Nanobody design review: a bacterial DUF1573 domain-containing protein

The starting design is a 119-residue nanobody (VHH) that the modelling cannot place on its target with any confidence. The target is a bacterial DUF1573 domain-containing protein, possibly just one domain of it. Every structure here is predicted, and every binding outcome is computed from those models rather than measured.

Target sequence: MSSSAAGTIYASSNPAVVSVDREGSCTVIGSGLAVITIDNGGVRDFVTFAVDGGNPFQAIDLSDQVAIQRGSLQVESNPRVMRTHHQQVTIKNTTALPLPGPLFLEIFGLPERIITYGGNGRGRYQLTLPRDELSLAPAESVAIDLDFLNQGKAPIEYTAKVYHGRVR

Starting binder sequence: QVQLVESGGGLVQAGGSLRLSCAASGYTSSIQFAGWYRQAPGKERELVAGIVFANDNTYYADSVKGRFTISRDNAKNTVYLQMNSLKPEDTAVYYCAALPRLNRGEHYWGQGTQVTVSS

The predicted pose of the binder on its target:
């Protein structure tokens, strides 16, 4: 953490992406995400950097910075022929820094006979941040609903990750 | 509301082919998945083929893989089921179904079209 003579403190969340000196001058070092904190007497502001290295479709894994909570699987009211299941998934920013959007959820390892049909149809779901914000604030949560058709007896099990990026 | 109307069913000899059509009308932009289901007498309705609208990925029941092909025409709001190499066990009422994301408590069904395969 760096500070100026006027009492402003600057810090980079990832100096390997963006460094900041005591005067607040930022230098781009590498690709990735960085958040610069500007703290003056306890009043905080943030500047976010997304440095993609020239690949606008490269997703950046943020899974270690969120808590992913999966709600109960619920079955739709027409059980005779469609085994549709719904699950709300809540993603909470567990860090003290904003997570810059856009964000998406990706799920993996879904058994073959279980069909997901929301998002991009391949297990990626674009997140809608609260109040049209550009980032997910510290301790803030966003929820998304997942939809499955389960044709077999296999349980609906998957692993989940959260990324900075856009679903294509 | 979405309305679905099936057509193309009928009587066919084993080994023959039929093409089913499902025309959708109303608020069709909400549809995320469409499929063909079938129900034989005394049996539960089963998913035969489905298509995910986001990417046109298709799914088939094991009993029909390689014989049936689902497709759609977005301009006509129509989903098709091409059924080849038909067997007597394919005899059933075939229903078109559509699943919207925004209305999980409501699945849209057509009236059904009879397919009868004689030996």
């Amino acid at each position: 953490m760096s500070s100026s003579a006027a009492g402003t403190i600057y810090a980079s969340s990832n100096p390997a992406v963006v460094s900041v000196d005591r005067e607040g001058s930022c230098t781009v070092i590498g690709s990735g995400l960085a958040v610069i904190t500007i703290d003056n007497g306890g009043v905080r502001d943030f500047v976010t950097f997304a440095v993609d290295g020239g690949n606008p479709f490269q997703a950046i894994d943020l899974s270690d910075q969120v808590a992913i909570q999966r709600g109960s699987l619920q079955v739709e009211s027409n059980p005779r022929v469609m085994r549709t299941h719904h699950q709300q998934v809540t993603i909470k920013n567990t860090t003290a820094l904003p997570l810059p959007g856009p964000l998406f959820l990706e799920i993996f390892g879904l058994p073959e006979r279980i069909i997901t049909y929301g998002g991009n149809g391949r297990g990626r779901y674009q997140l809608t941040l609260p109040r049209d914000e550009l980032s997910l604030a510290p301790a803030e949560s966003v929820a998304i609903d997942l939809d499955f058709l389960n044709q077999g007896k296999a349980p609906i099990e998957y692993t989940a990750k959260v990324y900075h990026g856009r679903v294509r | 509301q979405v309305q679905l109307v099936e057509s193309g069913g009928g009587l066919v000899q084993a080994g023959g082919s039929l093409r089913l059509s499902c025309a959708a009308s109303g608020y069709t932009s909400s549809i995320q998945f469409a499929g063909w289901y079938r129900q034989a007498p005394g049996k539960e309705r089963e998913l035969v083929a489905g298509i995910v609208f986001a990417n046109d990925n298709t799914y088939y029941a094991d009993s029909v893989k390689g014989r049936f092909t689902i497709s759609r025409d977005n301009a006509k709001n129509t989903v098709y089921l091409q059924m080849n190499s038909l067997k007597p066990e394919d005899t059933a009422v075939y229903y078109c179904a559509a699943l919207p994301r925004l209305n999980r408590g409501e699945h849209y069904w057509g009236q059904g079209t009879q397919v009868t395969v004689s030996s």

Residues are numbered sequentially along each chain, not by an antibody scheme. All mutations are in the binder, and each round is made from the running best and compared with it.

Round 1. Following Arg104→Pro in CDR3, the complex shows improved predicted binding, and this variant becomes the running best. The start offers no reliable contacts for comparison, but the binder now has a pose, in which Pro104 only grazes target Glu76. So light a touch hardly explains the gain. Proline restricts the backbone, and it may hold CDR3 in a shape that suits the target better than a loop carrying a long, flexible arginine.

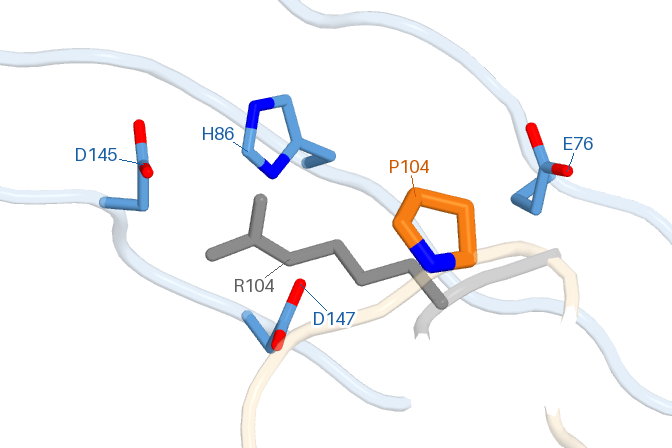
Arg104→Pro beside target Glu76, His86, Asp145 and Asp147, with the old side chain in gray, the new one in orange and target residues in blue. Dashes in these pictures mark polar contacts in a single prediction; the text goes by what most predictions agree on, which may be fewer bonds.

Round 2. For Asn55→Ser in CDR2, the computed result is tighter binding, and the mutation is carried forward with Pro104. Asn55 only skims the target loop of Asn120, Gly121 and Arg122. Ser55 hydrogen-bonds to the Gly121 backbone and packs against Gly121 and Arg122. Glycine leaves its backbone accessible, and the shorter serine probably fits close enough to use it. The gain comes even though binder His107 loses its packing on target Thr84.

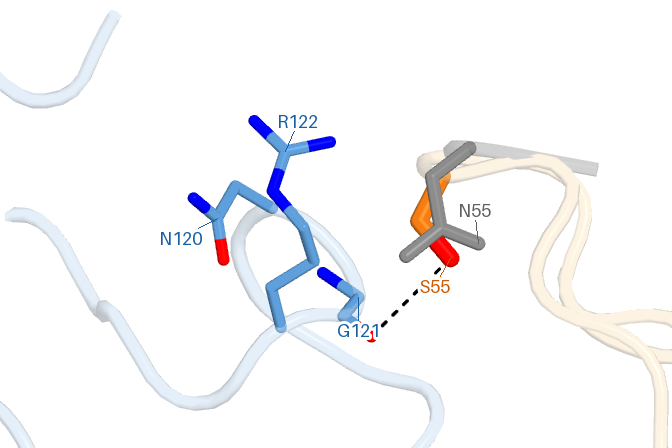
Asn55→Ser beside target Asn120, Gly121 and Arg122.

Round 3. With Asn57→Thr in CDR2 and Gly105→Arg in CDR3, the binder likely ranks alongside the running best, and neither mutation is kept. Thr57, like the asparagine before it, makes only glancing contact with target Gly121 and Arg122. Gly105 brushes target Glu76, whereas Arg105 packs on both Glu76 and His86, and binder His107 picks up target Asn78. The added contact brings no net predicted benefit.

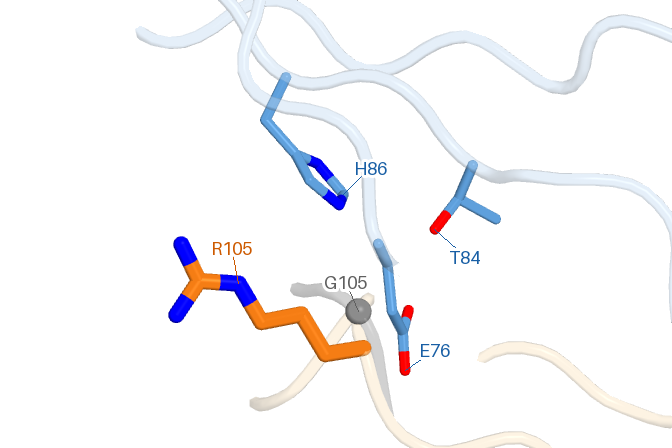
Gly105→Arg beside target Glu76, Thr84 and His86.

Round 4. The variant with Gly105→Arg alone behaves in the models as a binder equivalent to the running best, so Gly105 stays. Arg105 again turns a marginal contact with target Glu76 into packing, and binder His107 gains a hydrogen bond to target Thr84. Arginine beside glutamate looks attractive, but no salt bridge appears. Whatever the packing gains may be offset by the cost of ordering a long side chain.

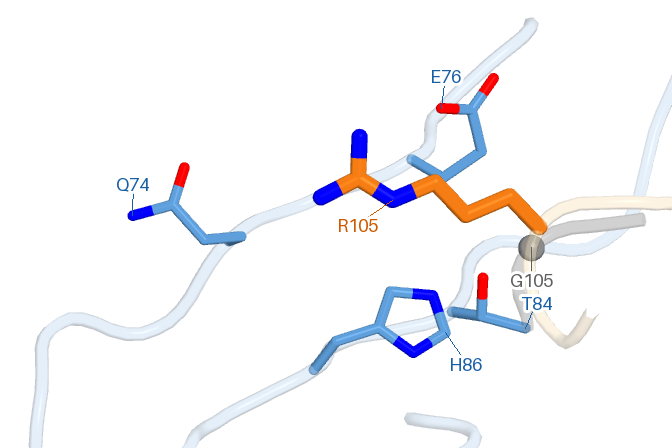
Gly105→Arg beside target Gln74, Glu76, Thr84 and His86.

Round 5. Following Ser29→Asp in CDR1, predicted binding is essentially unchanged, and the mutation is dropped. Neither serine nor aspartate keeps a consistent contact with the target. The position appears to lie outside the interface, where a new negative charge has nothing to pair with or disturb.

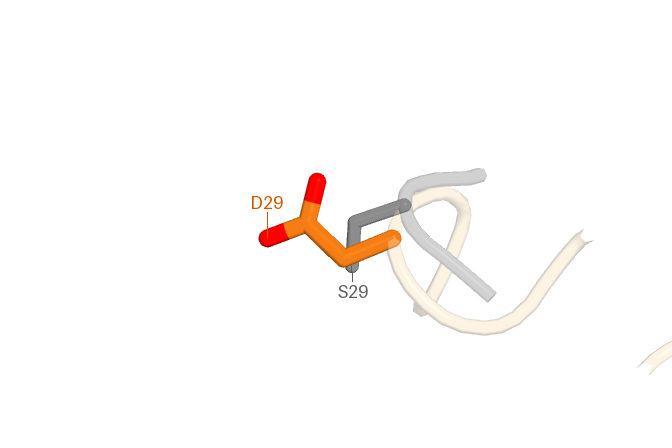
Ser29→Asp, with no target residue near enough to be drawn.

Round 6. For Ala54→Asp in CDR2 together with Gly105→His in CDR3, the computed result is much weaker binding, and both are discarded. Asp54 packs on target Asn120 as alanine does, and His105 touches target Glu76 as lightly as glycine does. Elsewhere, binder Arg45 loses target Val81, while binder Ala97 gains target Met82. These shifts do little to explain so large a drop. Pressing a carboxylate against the target loop without a charged partner could be costly, but the round does not separate the two mutations.

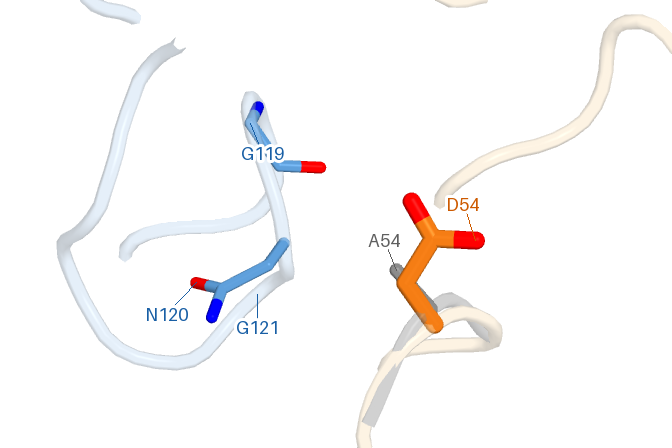
Ala54→Asp beside target Gly119, Asn120 and Gly121.

Round 7. With Leu99→Phe in CDR3, the binder likely ranks below the running best, so leucine stays. Leu99 packs on target Met82, Thr84 and Tyr117, spanning a largely nonpolar patch. Phe99 keeps Met82 and Tyr117 but loses Thr84, and binder Arg45 comes away from target Val81. Both side chains are hydrophobic, so the difference is probably one of shape, with the flat ring fitting less well than branched leucine.

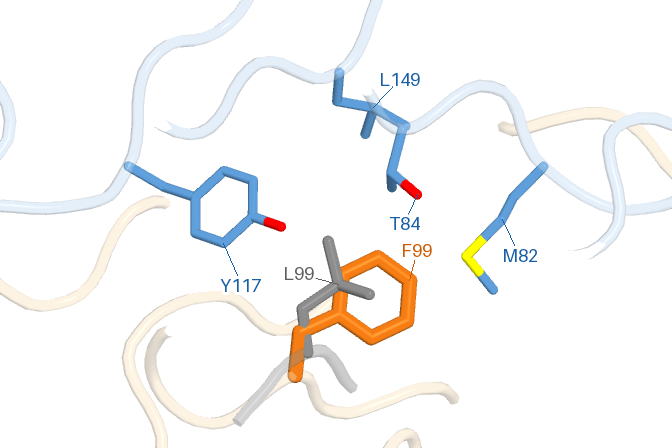
Leu99→Phe beside target Met82, Thr84, Tyr117 and Leu149.

Round 8. The Phe33→Leu variant, altered in CDR1, is modelled as a severely compromised binder and is not kept. Phe33 rests on target Ile115, Tyr117 and Leu149, a hydrophobic surface formed by strand residues and a loop tyrosine. With leucine there, the binder no longer has a dependable pose. Hydrophobicity alone seems insufficient, and the site probably needs the breadth of an aromatic ring.

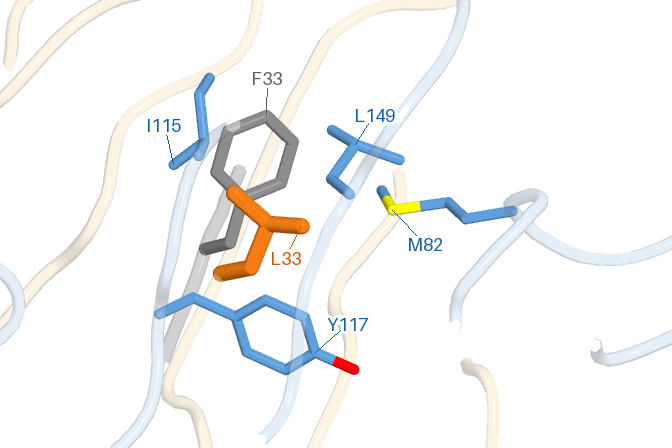
Phe33→Leu beside target Met82, Ile115, Tyr117 and Leu149.

Round 9. Following Phe33→Gln, the complex shows greatly impaired predicted binding, and phenylalanine stays. The model again cannot settle on a placement, so there are no new contacts to set against the ring's packing on target Ile115, Tyr117 and Leu149. Glutamine gives up the ring and offers a polar amide to a greasy surface. Taken with the leucine result, this suggests that Phe33 anchors the interface.

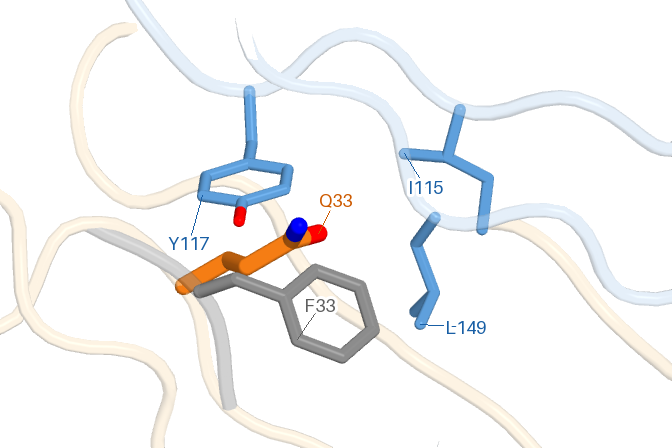
Phe33→Gln, superimposed on the earlier design's pose, beside target Ile115, Tyr117 and Leu149.

Round 10. For Ser29→Asp combined with Gly105→Arg, computed binding is about the same, and the running best stands. Position 29 remains clear of the target. As in round 4, Arg105 packs on target Glu76 and binder His107 hydrogen-bonds to target Thr84. Binder Arg45 also comes near the like-charged target Arg80, with no evident net penalty. Mutations that are neutral separately remain neutral together here.

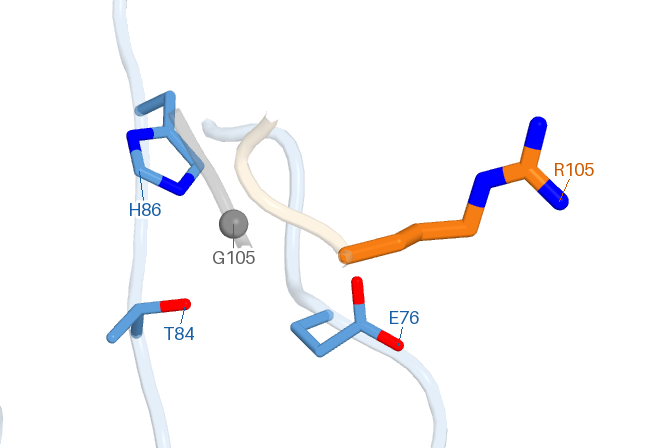
Gly105→Arg beside target Glu76, Thr84 and His86.

Round 11. With Pro104→Arg, which restores the starting residue, the binder likely ranks below the running best, and proline is retained. In the running best, which now includes Ser55, Pro104 packs on target His86. Arg104 gives that up and has only slight contact with target Glu76, despite their opposite charges. This agrees with round 1 and suggests that proline helps through loop shape, compact packing or both.

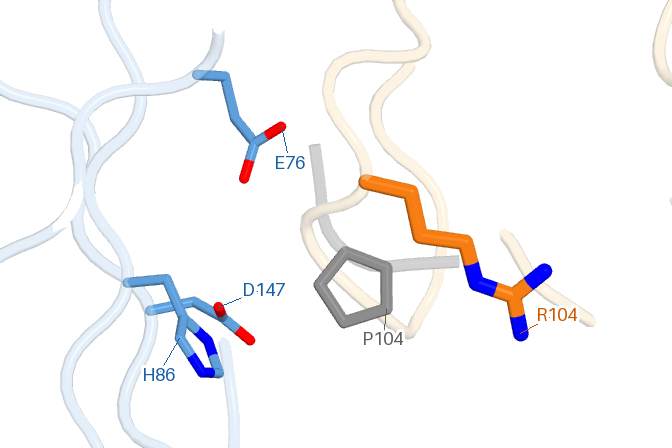
Pro104→Arg beside target Glu76, His86 and Asp147.

Round 12. The Leu99→Gln variant behaves in the models as a far poorer binder and is set aside. Leucine's packing on target Met82, Thr84 and Tyr117 gives way to a complex with no trustworthy pose. Glutamine is close to leucine in size, but its amide is costly to bury without hydrogen-bond partners. Together with round 7, this implies that the site needs both nonpolar character and a suitable shape.

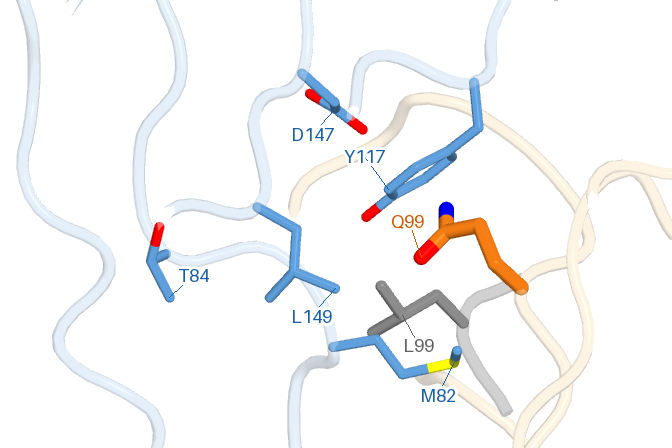
Leu99→Gln beside target Met82, Thr84, Tyr117, Asp147 and Leu149.

Round 13. Following Tyr59→Ser in CDR2 and Leu99→Phe in CDR3, predicted binding is heavily impaired, and neither is carried forward. Ser59 still packs on target Ile115, though with much less surface to offer than tyrosine. Phe99 leaves all of leucine's partners and lands on target Val81. Binder His107 and Trp109 both lose target Met82, and pick up Val81 and Arg80 respectively. Binder Arg45 loses Val81 and sits close to the like-charged Arg80. The interface seems to slide out of register. The drop exceeds that for Phe99 alone, which suggests a supporting role for Tyr59, although Ser59 is never tried by itself.

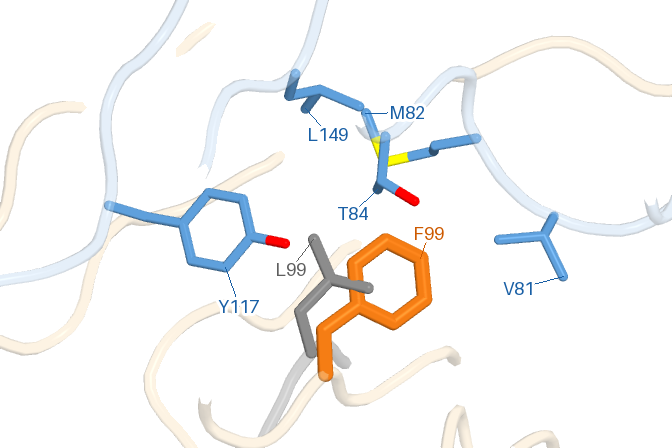
Leu99→Phe beside target Val81, Met82, Thr84, Tyr117 and Leu149.

Round 14. For Ala54→Thr, the computed result is weaker binding, so alanine stays. Thr54 keeps the packing on target Asn120 and adds hydrogen bonding to the backbone of Asn120 and Gly121. The contacts look richer and do not explain the loss. One possibility, also consistent with round 6, is that a side chain larger and more polar than alanine sits awkwardly this close to the target loop.

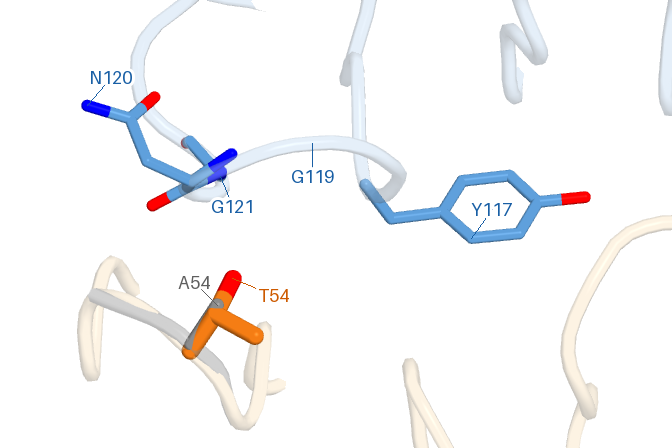
Ala54→Thr beside target Tyr117, Gly119, Asn120 and Gly121.

Round 15. With Pro100→Ser and His107→Pro, both in CDR3, the binder likely ranks above the running best, and this variant takes its place. Position 100 has no lasting target contact as either residue, and Pro107 packs on target Met82 as histidine does. What is new is a hydrogen bond from the backbone of binder Gly105 to target Thr84. Removing one proline and adding another plausibly reshapes the loop to present that backbone, but neither mutation can be credited alone.

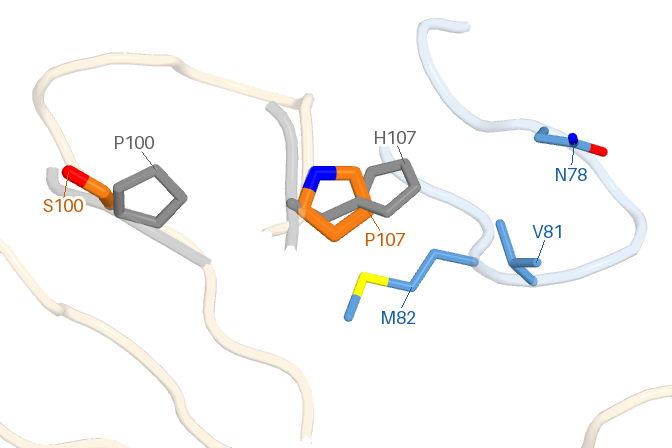
His107→Pro and Pro100→Ser, shown with target Asn78, Val81 and Met82.

Round 16. The variant carrying Leu99→Ala and Pro107→Gly is modelled as a compromised binder, and the running best is unchanged. Ala99 still packs on target Met82 and Tyr117 but no longer reaches Thr84, while Gly107 keeps only a trace of proline's contact with Met82. Binder Phe33 and Ala97 gain packing on Met82, and binder Tyr59 gains a hydrogen bond to target Arg113. Binder Asn57 loses the hydrogen bond it makes to target Arg122 in the running best. Reduced nonpolar bulk and a looser CDR3 could each contribute, and their effects cannot be separated.

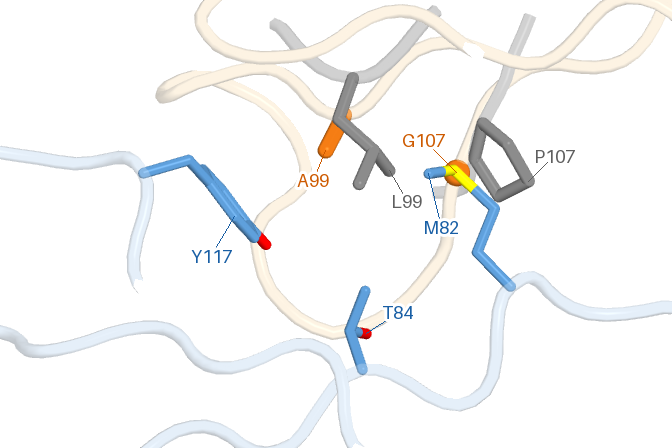
Leu99→Ala and Pro107→Gly beside target Met82, Thr84 and Tyr117.

The best design overall is the one from round 15, carrying Asn55→Ser, Pro100→Ser, Arg104→Pro and His107→Pro. Its predicted binding is far better than that of the start, though the modelled interface is only moderately confident.

Final binder sequence: QVQLVESGGGLVQAGGSLRLSCAASGYTSSIQFAGWYRQAPGKERELVAGIVFASDNTYYADSVKGRFTISRDNAKNTVYLQMNSLKPEDTAVYYCAALSRLNPGEPYWGQGTQVTVSS

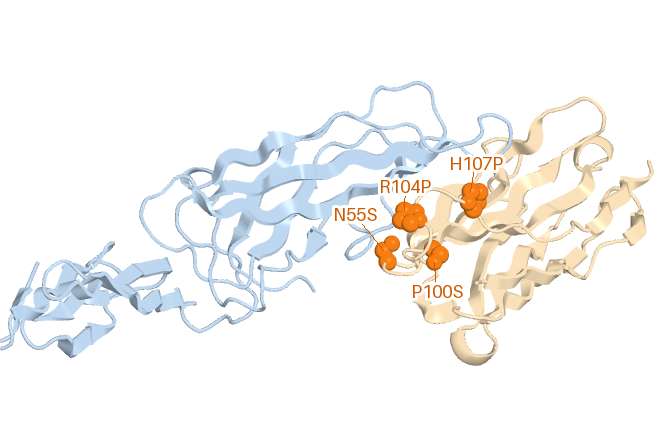
The whole final complex, with the target in pale blue, the binder in pale orange and the side chains that differ from the start as orange spheres.

The predictions favor a binder that covers the target's hydrophobic surface around Met82, Tyr117 and Leu149 with closely fitting side chains. Binder Phe33 and Leu99 carry this centre, with an aromatic ring preferred at 33 and a branched aliphatic side chain at 99 that also reaches target Thr84. Around them, binder Gln32 and Val52 pack on target Tyr117, and Tyr59 on target Ile115. The framework takes part too, although it goes unmutated: Tyr37, Arg45 and Trp109 cover target Val81 and Met82 between them, Leu47 meets target Gln151, and Asp62 forms a salt bridge with target Arg113.

Along the target loop from Asn120 to Arg122, the models favor small binder residues, with alanine at 54 and a hydrogen-bonding serine at 55, supported by Asn57. In CDR3 they favor Pro104 and the pairing of Ser100 with Pro107, which leaves the Gly105 backbone bonded to target Thr84. They argue against giving up the ring at 33, against aromatic or polar replacements at 99, against shrinking 99 and 107 together, and against larger polar residues at 54. Charge added as Asp29 or Arg105 brings no predicted gain, and extra contacts alone are a poor guide to which design ranks higher.